# Minibinder replacements at a helical site on Halomonas FliT

An asparagine, its polar amide set among hydrophobic side chains, marked this site on the flagellar protein FliT from Halomonas. The starting binder, 84 residues long, met the site with two helices and the loop between them.

Target sequence: MTADAPSPQDVVAGYEALLLQTRRMLEATDRQEWETLVSYESDYVLQTRRLRRLDETVPLTDAHRRRKAELIEHILENNLRVRDRLVVRRDELGELIGTTRRQRNLSRAYGVQPVSTAHLHTPTSDDTSHT

Starting binder: MDIKKLIKIFNFATAELWLEYLEYVKDNPKRSSGKMEKSSIDFLKLFFKEMSNDPELLKDVKKVEKIKERFEKILEKFRKKKKK

Folding the sequences together gives this model.
């Protein structure tokens, strides 16, 4: 029975697993398997939270920090591609559910059209409470 | 699953990794790629833009502000290094 204390090798292995997860996410986007992507992304988020806690408790040598940074670089390259494909998917769904072409006109500014705010009621007394 | 929520959750997880990378590069400039450094900055700027327009983000305002503070400190160090 050895101690269950995590090691620097466990931290590096966590980042290696995270890299593999981002490859799975990319493959799912390539195949347009969006339900599969949701499952993989949920696992990705769980892995990042677990890894952050592990990383905070385990001091790393300079060699392990270097390897971690190399792994993070590859993870981030994959994440940029996944994110770009998610944004494309978002825009496709916006067109399908009747999002007006006015939102597409804003795409020249690249990337930012929120769902419109709802001001369904003329504020009578609610707005005065903010001053 | 709402695709906008999916993007938000992914962006939060990714933003923290970008910050860890940039913090490492700040301390180890010979190991950075200028291309990845620029990509990190561009991503985080888009992250803040997208989060400001998400109504569910109001629950995460403190997290967003902390990420922004770390990012701005890193950017300040990159600017100082460039001037020297």
């Amino acid at each position: 029975m050895t101690a269950d204390a995590p090691s620097p090798q466990d931290v590096v292995a966590g980042y290696e697993a995270l890299l593999l997860q981002t490859r799975r996410m990319l493959e799912a986007t390539d195949r347009q398997e969006w339900e599969t992507l949701v499952s993989y992304e949920s696992d990705y988020v769980l892995q990042t939270r677990r890894l952050r806690r592990l990383d905070e408790t385990v001091p790393l040598t300079d060699a392990h920090r270097r390897r971690k940074a190399e792994l993070i670089e590859h993870i981030l390259e994959n994440n940029l591609r996944v994110r770009d494909r998610l944004v494309v998917r978002r825009d496709e769904l916006g067109e399908l559910i009747g999002t007006t072409r006015r939102q597409r006109n804003l795409s020249r500014a690249y990337g930012v059209q929120p769902v419109s705010t709802a001001h369904l009621h003329t504020p009578t007394s609610d707005d005065t409470s903010h001053t | 699953m709402d695709i906008k929520k999916l993007i938000k959750i992914f962006n939060f997880a990714t933003a923290e990794l970008w910050l860890e990378y940039l913090e490492y590069v700040k301390d180890n400039p010979k190991r950075s790629s200028g291309k990845m450094e620029k990509s990190s900055i561009d991503f985080l700027k888009l992250f803040f833009k997208e989060m400001s327009n998400d109504p569910e983000l109001l629950k995460d305002v403190k997290k967003v502000e902390k990420i922004k503070e770390r990012f701005e400190k890193i950017l300040e160090k990159f600017r100082k290094k460039k001037k020297k």

All structures and binding effects described here were computed, and none was measured. Each variant was built on the best design so far, the incumbent, and compared with it. Residues belong to the binder unless marked as the target's.

1. Under L6H/Y24I/E50W, the predicted interface became far weaker. Leu6 had rested on target Val38 and Glu41, Tyr24 on target Arg66 and Ala69, and Glu50 had formed a salt bridge with target Arg83. The variant could not be placed reliably, so its contacts were unknown.

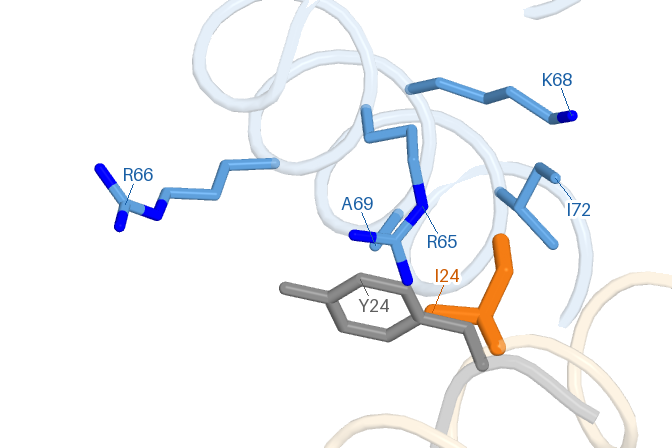
Y24I is shown near target Arg66 and Ala69, with the old side chain gray, the new one orange and target residues blue. In every panel, a dashed line is a polar contact in that particular model; the text goes by what most predictions agree on, which may be fewer bonds.

2. The expected effect of E16I/N53D on affinity was severely detrimental. Glu16 had paired with target Arg52, while Asn53 had no lasting partner. No dependable complex emerged, but isoleucine's inability to make polar bonds with arginine was a plausible cause.

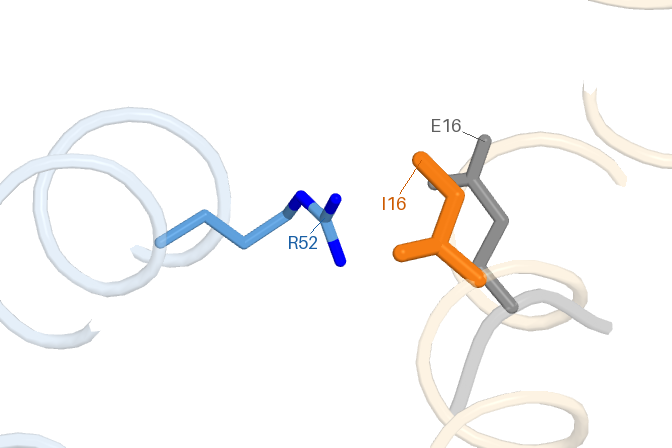
E16I is shown beside target Arg52.

3. F10R/Y21K seemed to diminish predicted affinity. In the first helix, Arg10 hydrogen-bonded to target Asn79 but lost the phenyl ring's packing against target Met25, Tyr44 and Leu86. Lys21 formed a salt bridge with target Glu73 but left target Ile72. The new polar bonds may not have repaid the loss of two aromatic rings at once.

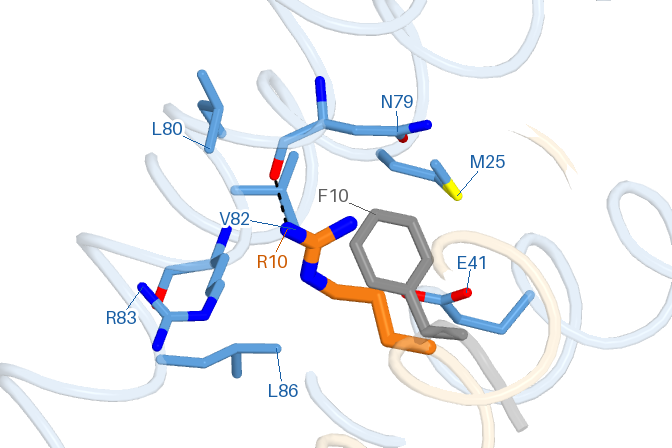
F10R is shown among target Met25, Glu41, Asn79 and Leu86.

4. With I3V/I9W/N28I included, the binder was predicted to fall far short of the incumbent. Ile3 had lain against target Arg89, Arg90 and Leu93, Ile9 had grazed target Glu41 and Val45, and Asn28 in the loop had no steady contact. The new arrangement was too uncertain to explain the loss.

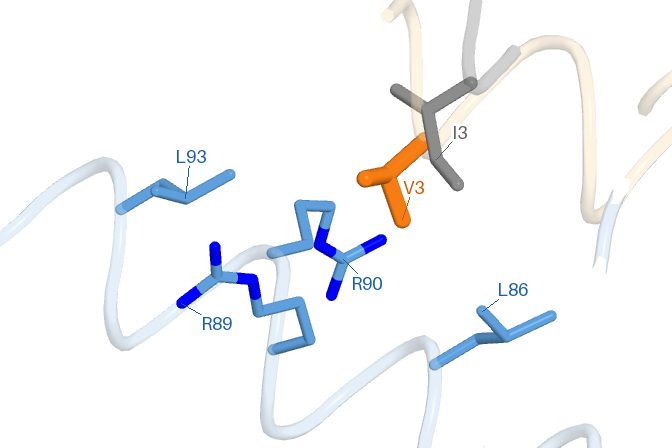
I3V is shown near target Arg89, Arg90 and Leu93.

5. Under T14Y/M36K/L46S, the modelled interface became much weaker. Thr14 had hydrogen-bonded to target Asn79, Met36 had covered target Glu73, Leu76 and Glu77, and Leu46 had been marginal. A bulky tyrosine might have crowded the asparagine, although no trustworthy structure was available to check this.

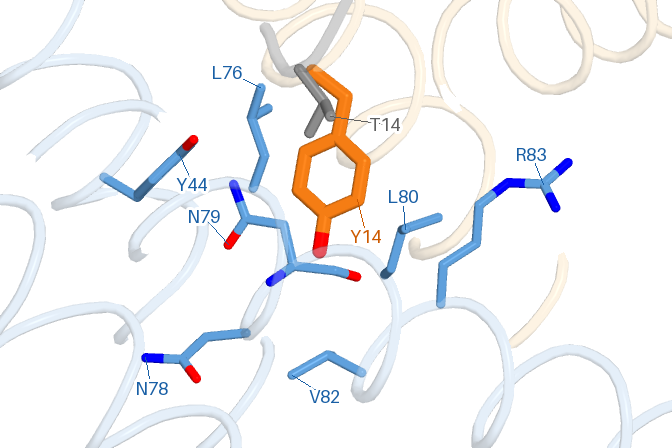
T14Y is shown near target Tyr44, Leu76 and Asn79.

6. The computed effect of E16A/Y24F/S39Q on affinity was strongly detrimental. It removed the carboxylate facing target Arg52 and the hydroxyl of Tyr24, and lengthened a side chain near target Leu80. Its placement was unresolved, but this second loss with a nonpolar residue at position 16 hinted that polarity mattered there.

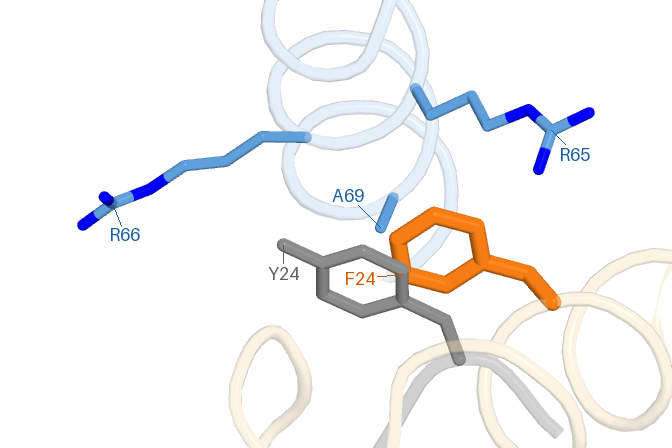
Y24F is shown beside target Arg65, Arg66 and Ala69.

7. I3L/K49E appeared to cut predicted affinity sharply. It moved the branch point of the side chain against target Arg89, Arg90 and Leu93, and reversed a second-helix charge that had no steady target partner. No reliable binding geometry resulted, and the old contacts did not explain so large a drop.

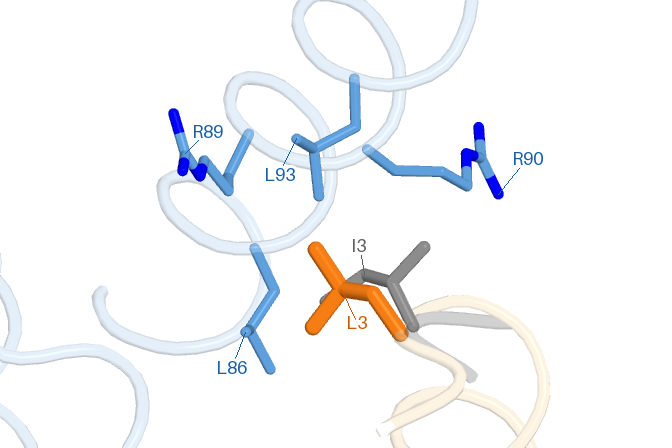
I3L is shown near target Leu86, Arg89, Arg90 and Leu93.

8. As long as it carried N11Y/K49Y, the binder was expected to underperform the incumbent. Tyr11 only brushed target Arg83, as Asn11 had, and position 49 remained unengaged. The cost may have been indirect, since Phe10 left target Tyr44 and Glu50 lost its salt bridge to target Arg83.

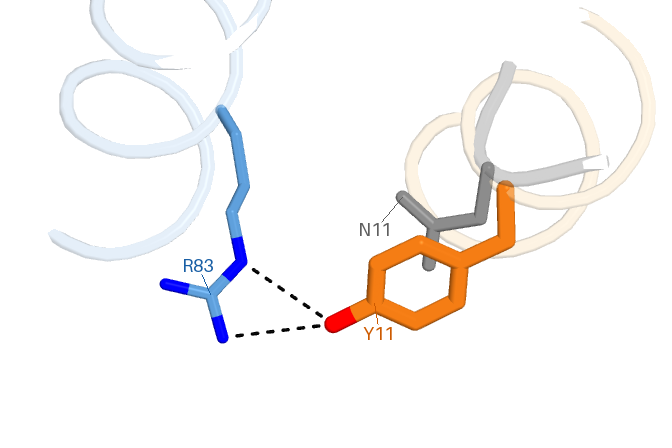
N11Y is shown beside target Arg83.

9. Under I7V/F43L/L46N, the predicted interface weakened. Val7, one carbon smaller, kept target Leu86 but no longer reached target Val87 or Arg90. Positions 43 and 46 retained their contacts, while Glu16 stopped packing against target Arg52. Reduced hydrophobic coverage was one possible explanation.

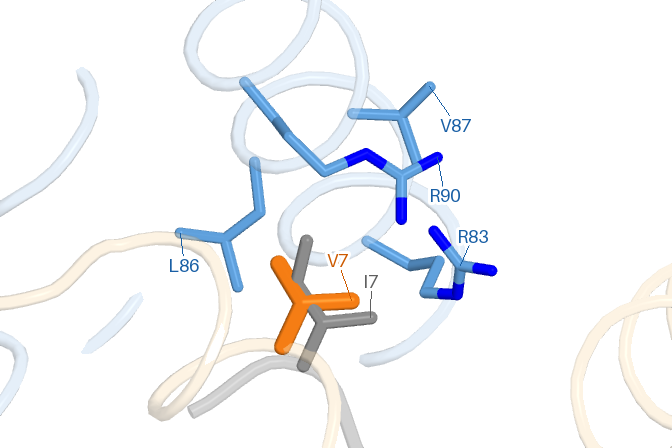
I7V is shown near target Leu86, Val87 and Arg90.

10. The expected effect of I9R/S39I on affinity was beneficial. Where Ile9 had hardly made contact, Arg9 formed a salt bridge with target Glu41 and a hydrogen bond to target Ser42. On the second helix, Ile39 settled against target Leu80, which serine had only skimmed. Either chemical match could have outweighed the lost bridge between Glu50 and target Arg83. This variant became the incumbent.

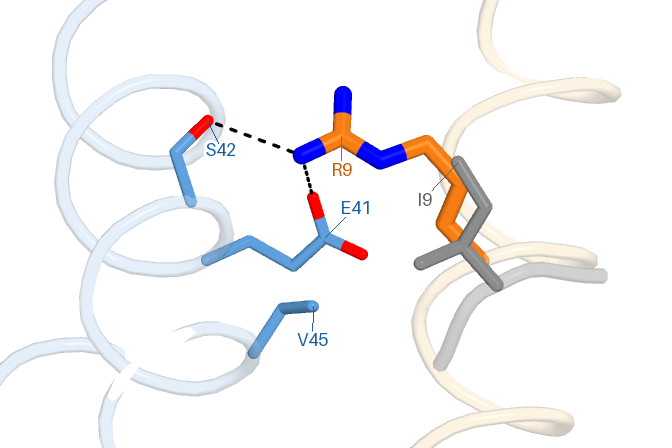
I9R is shown beside target Glu41, Ser42 and Val45.

11. T14N/L46F/M51Y seemed to enhance predicted affinity. Asn14 kept threonine's hydrogen bonds to target Tyr44 and Asn79 and added packing against that tyrosine, while Tyr21 gained a hydrogen bond to target Glu73. Neither Phe46 nor Tyr51 touched the target steadily, and the three contributions could not be separated. All were carried forward.

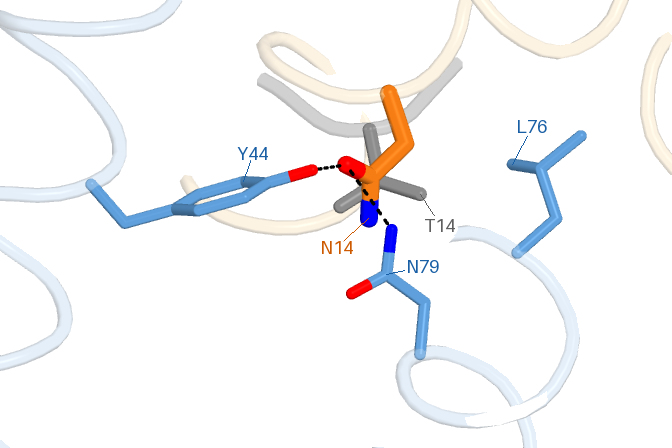
T14N is shown near target Tyr44, Leu76 and Asn79.

12. With L6V/N14H/W18F included, the binder was predicted to trail the incumbent. His14 and Phe18 kept their predecessors' partners, while Val6 exchanged target Glu41 for target Leu86. Phe10 lost target Tyr44, as in variant 8, but the contacts offered little further explanation.

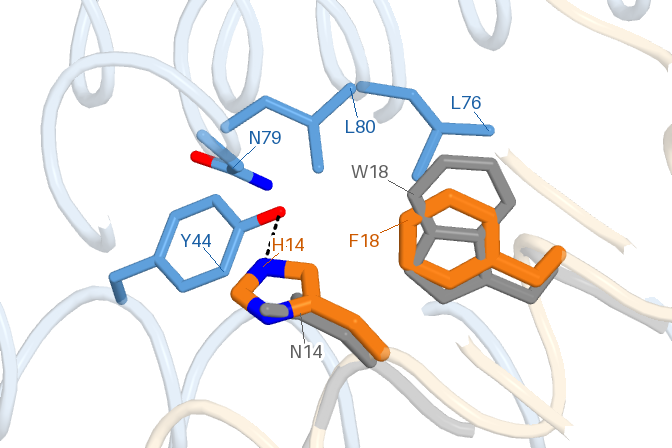
N14H and W18F are shown with target Tyr44, Leu76, Asn79 and Leu80.

13. Under I7E/Y24L/F43V, the computed interface became far weaker. Glu7 gave up isoleucine's contacts with target Leu86 and Arg90, Val43 fell short of target Arg83, and Leu24 lay against target Arg65, Lys68 and Ala69. The binder shifted, shedding contacts at its amino terminus. Charging one hydrophobic position while shrinking another may have unseated it.

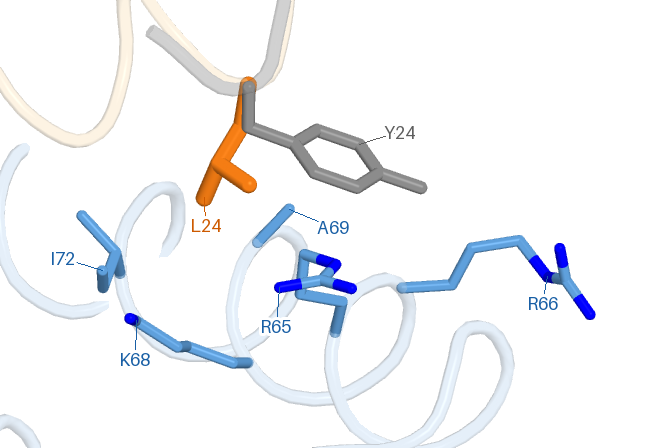
Y24L is shown near target Arg65, Arg66, Lys68 and Ala69.

14. Essentially no effect on affinity was expected from F10R/R31E/F43M. Arg10 lost packing against target Met25, Tyr44 and Arg83, but formed a salt bridge with target Glu41, absent in variant 3, and hydrogen-bonded to target Asn79. In the loop, Glu31 paired with target Arg66, and Met43 added target Leu80. Gains and losses apparently balanced, and the incumbent stayed.

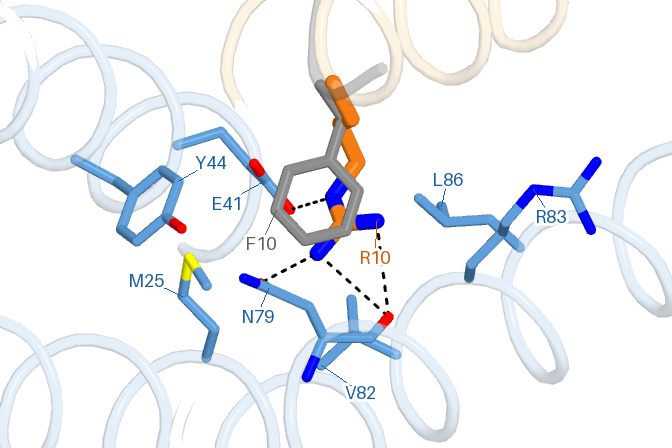
F10R is shown among target Met25, Glu41, Tyr44 and Asn79.

15. N11T/S33R appeared to lower modelled affinity. Thr11 turned a faint contact with target Arg83 into a hydrogen bond, while Arg33 in the loop just reached target Glu73. Elsewhere, Ala13 left target Tyr44 and Met36 left target Leu76, but other packing appeared, so the cause was unclear.

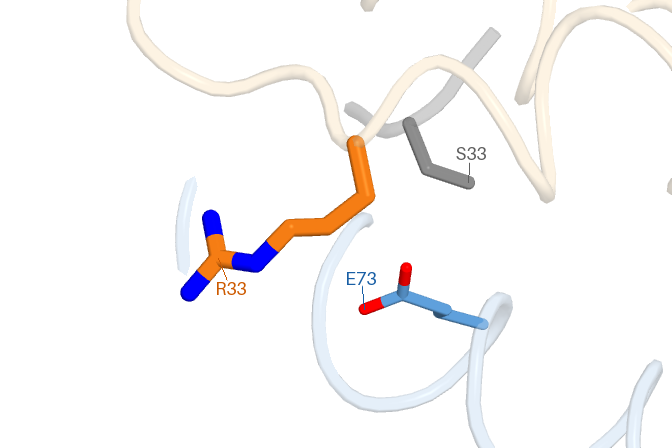
S33R is shown near target Glu73.

16. As long as it carried Y24H/R31L/F43Y, the binder was expected to bind less well than the incumbent. His24 hydrogen-bonded to the backbone of target Arg65, Leu31 leaned on target Arg65 and Arg66, and Tyr43 kept target Arg83. Both Met36 and Ile39 came off target Leu80, which may have outweighed the gains around the loop.

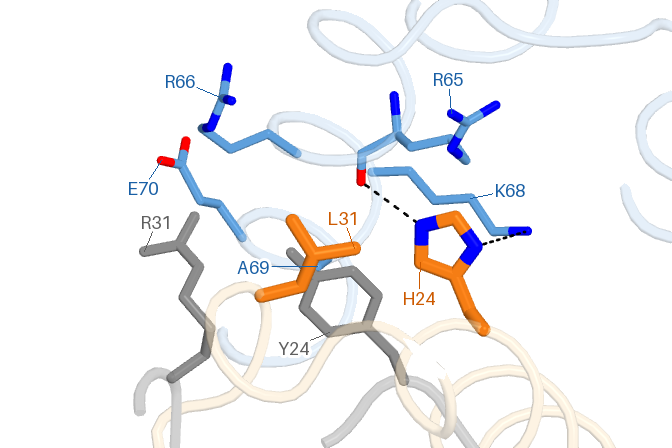
Y24H and R31L are shown with target Arg65, Arg66, Lys68 and Ala69.

17. Under W18Y/Y21Q, the predicted interface became neither clearly stronger nor weaker. Tyr18 kept target Leu76 but lost target Leu80. Gln21 traded tyrosine's hydrogen bond to target Glu73 for one to the backbone of target Ala69. Both positions seemed to tolerate smaller residues, but the incumbent was retained.

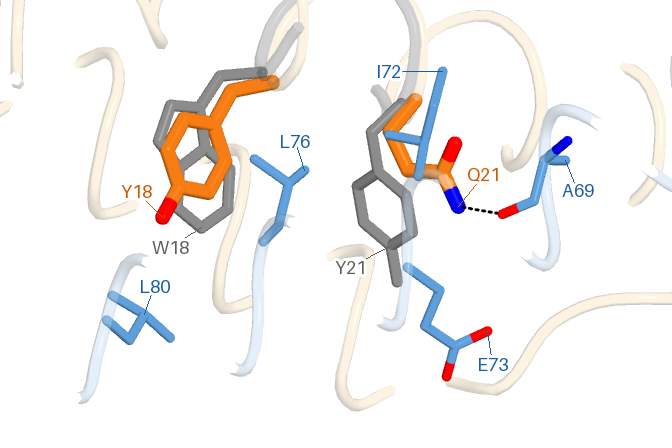
Y21Q and W18Y are shown with target Ala69, Glu73, Leu76 and Leu80.

18. The computed effect of I3L/L6I/R9K on affinity was negligible. Leu3 lost target Leu86, which Ile6 picked up in place of target Glu41. Lys9 lacked arginine's bonds to target Glu41 and Ser42, suggesting that they were dispensable here. I3L was thus tolerated in a different setting from variant 7, although nothing was carried forward.

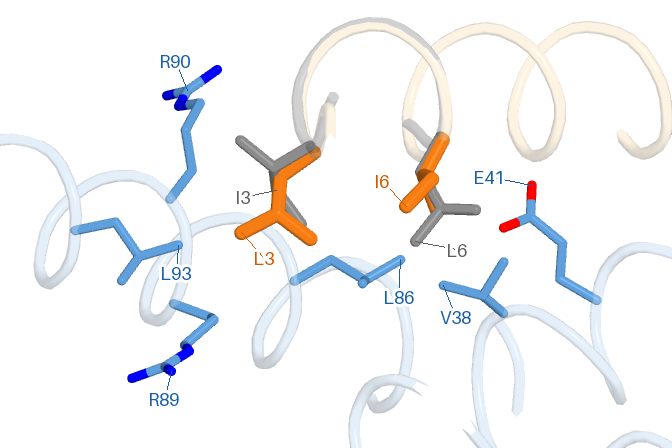
I3L and L6I are shown with target Val38, Glu41, Leu86 and Arg90.

19. E16Q/W18G/M36I seemed to enhance predicted affinity. Gln16 replaced the salt bridge to target Arg52 with a hydrogen bond, plausibly preserving a polar link while relieving repulsion from target Glu56. Gly18 gave up tryptophan's packing against target Leu76 and Leu80, and Ile36 left the same leucines to rest on target Glu73 and Glu77. Glu20 gained a hydrogen bond to target Tyr15, and Tyr21 moved from target Leu76 onto target Ala69 and Ile72. Less bulk may have let the helices settle differently, but no replacement was tested alone. All three were kept.

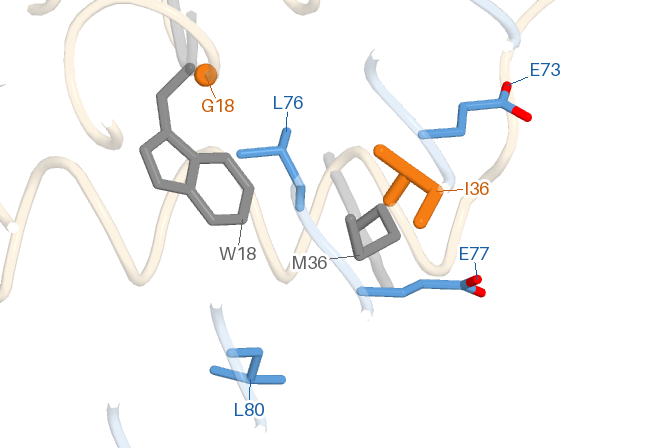
M36I and W18G are shown with target Glu73, Leu76, Glu77 and Leu80.

Variant 19 was the best design overall, predicted to bind far better than the start. It carried I9R/T14N/E16Q/W18G/M36I/S39I/L46F/M51Y.

Final binder: MDIKKLIKRFNFANAQLGLEYLEYVKDNPKRSSGKIEKISIDFLKFFFKEYSNDPELLKDVKKVEKIKERFEKILEKFRKKKKK

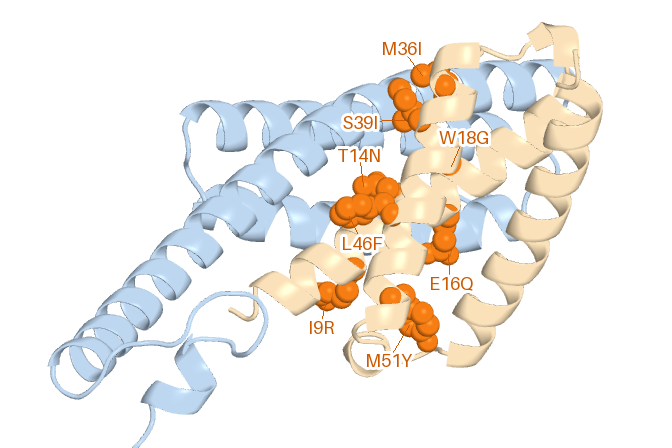
The final complex is shown with the target pale blue, the binder pale orange and the side chains that differ from the start as orange spheres.

Because replacements always came in groups, preferences at single positions remained inferences. Along the first helix, the predictions favored a hydrophobe of isoleucine's size at position 7 and kept Phe10 among target Met25, Tyr44, Val82 and Leu86. Arginine at position 10 broke even only alongside other new contacts. They also favored a compact hydrogen-bonding residue at position 14 for target Tyr44 and Asn79, and a neutral polar one at position 16 for target Arg52. Glu20 met target Tyr15, Arg52 and Lys68, while Tyr21 and Tyr24 covered the area around target Ala69. Arg9 ended up simply resting on target Val45, so its earlier salt bridge did not look essential.

On the second helix, the favored design placed Ile36 against target Glu73 and Glu77, hydrophobic Ile39 and Phe43 over target Leu76 and Leu80, and Phe46 against target Arg83. Around them, Lys35, Asp42 and Glu50 paired with target Glu77, Arg83 and Arg90, respectively. Position 18 needed no large side chain in that setting. The predictions went against combinations that shortened or charged position 7, put a ring at position 14, made position 16 nonpolar or replaced Tyr24.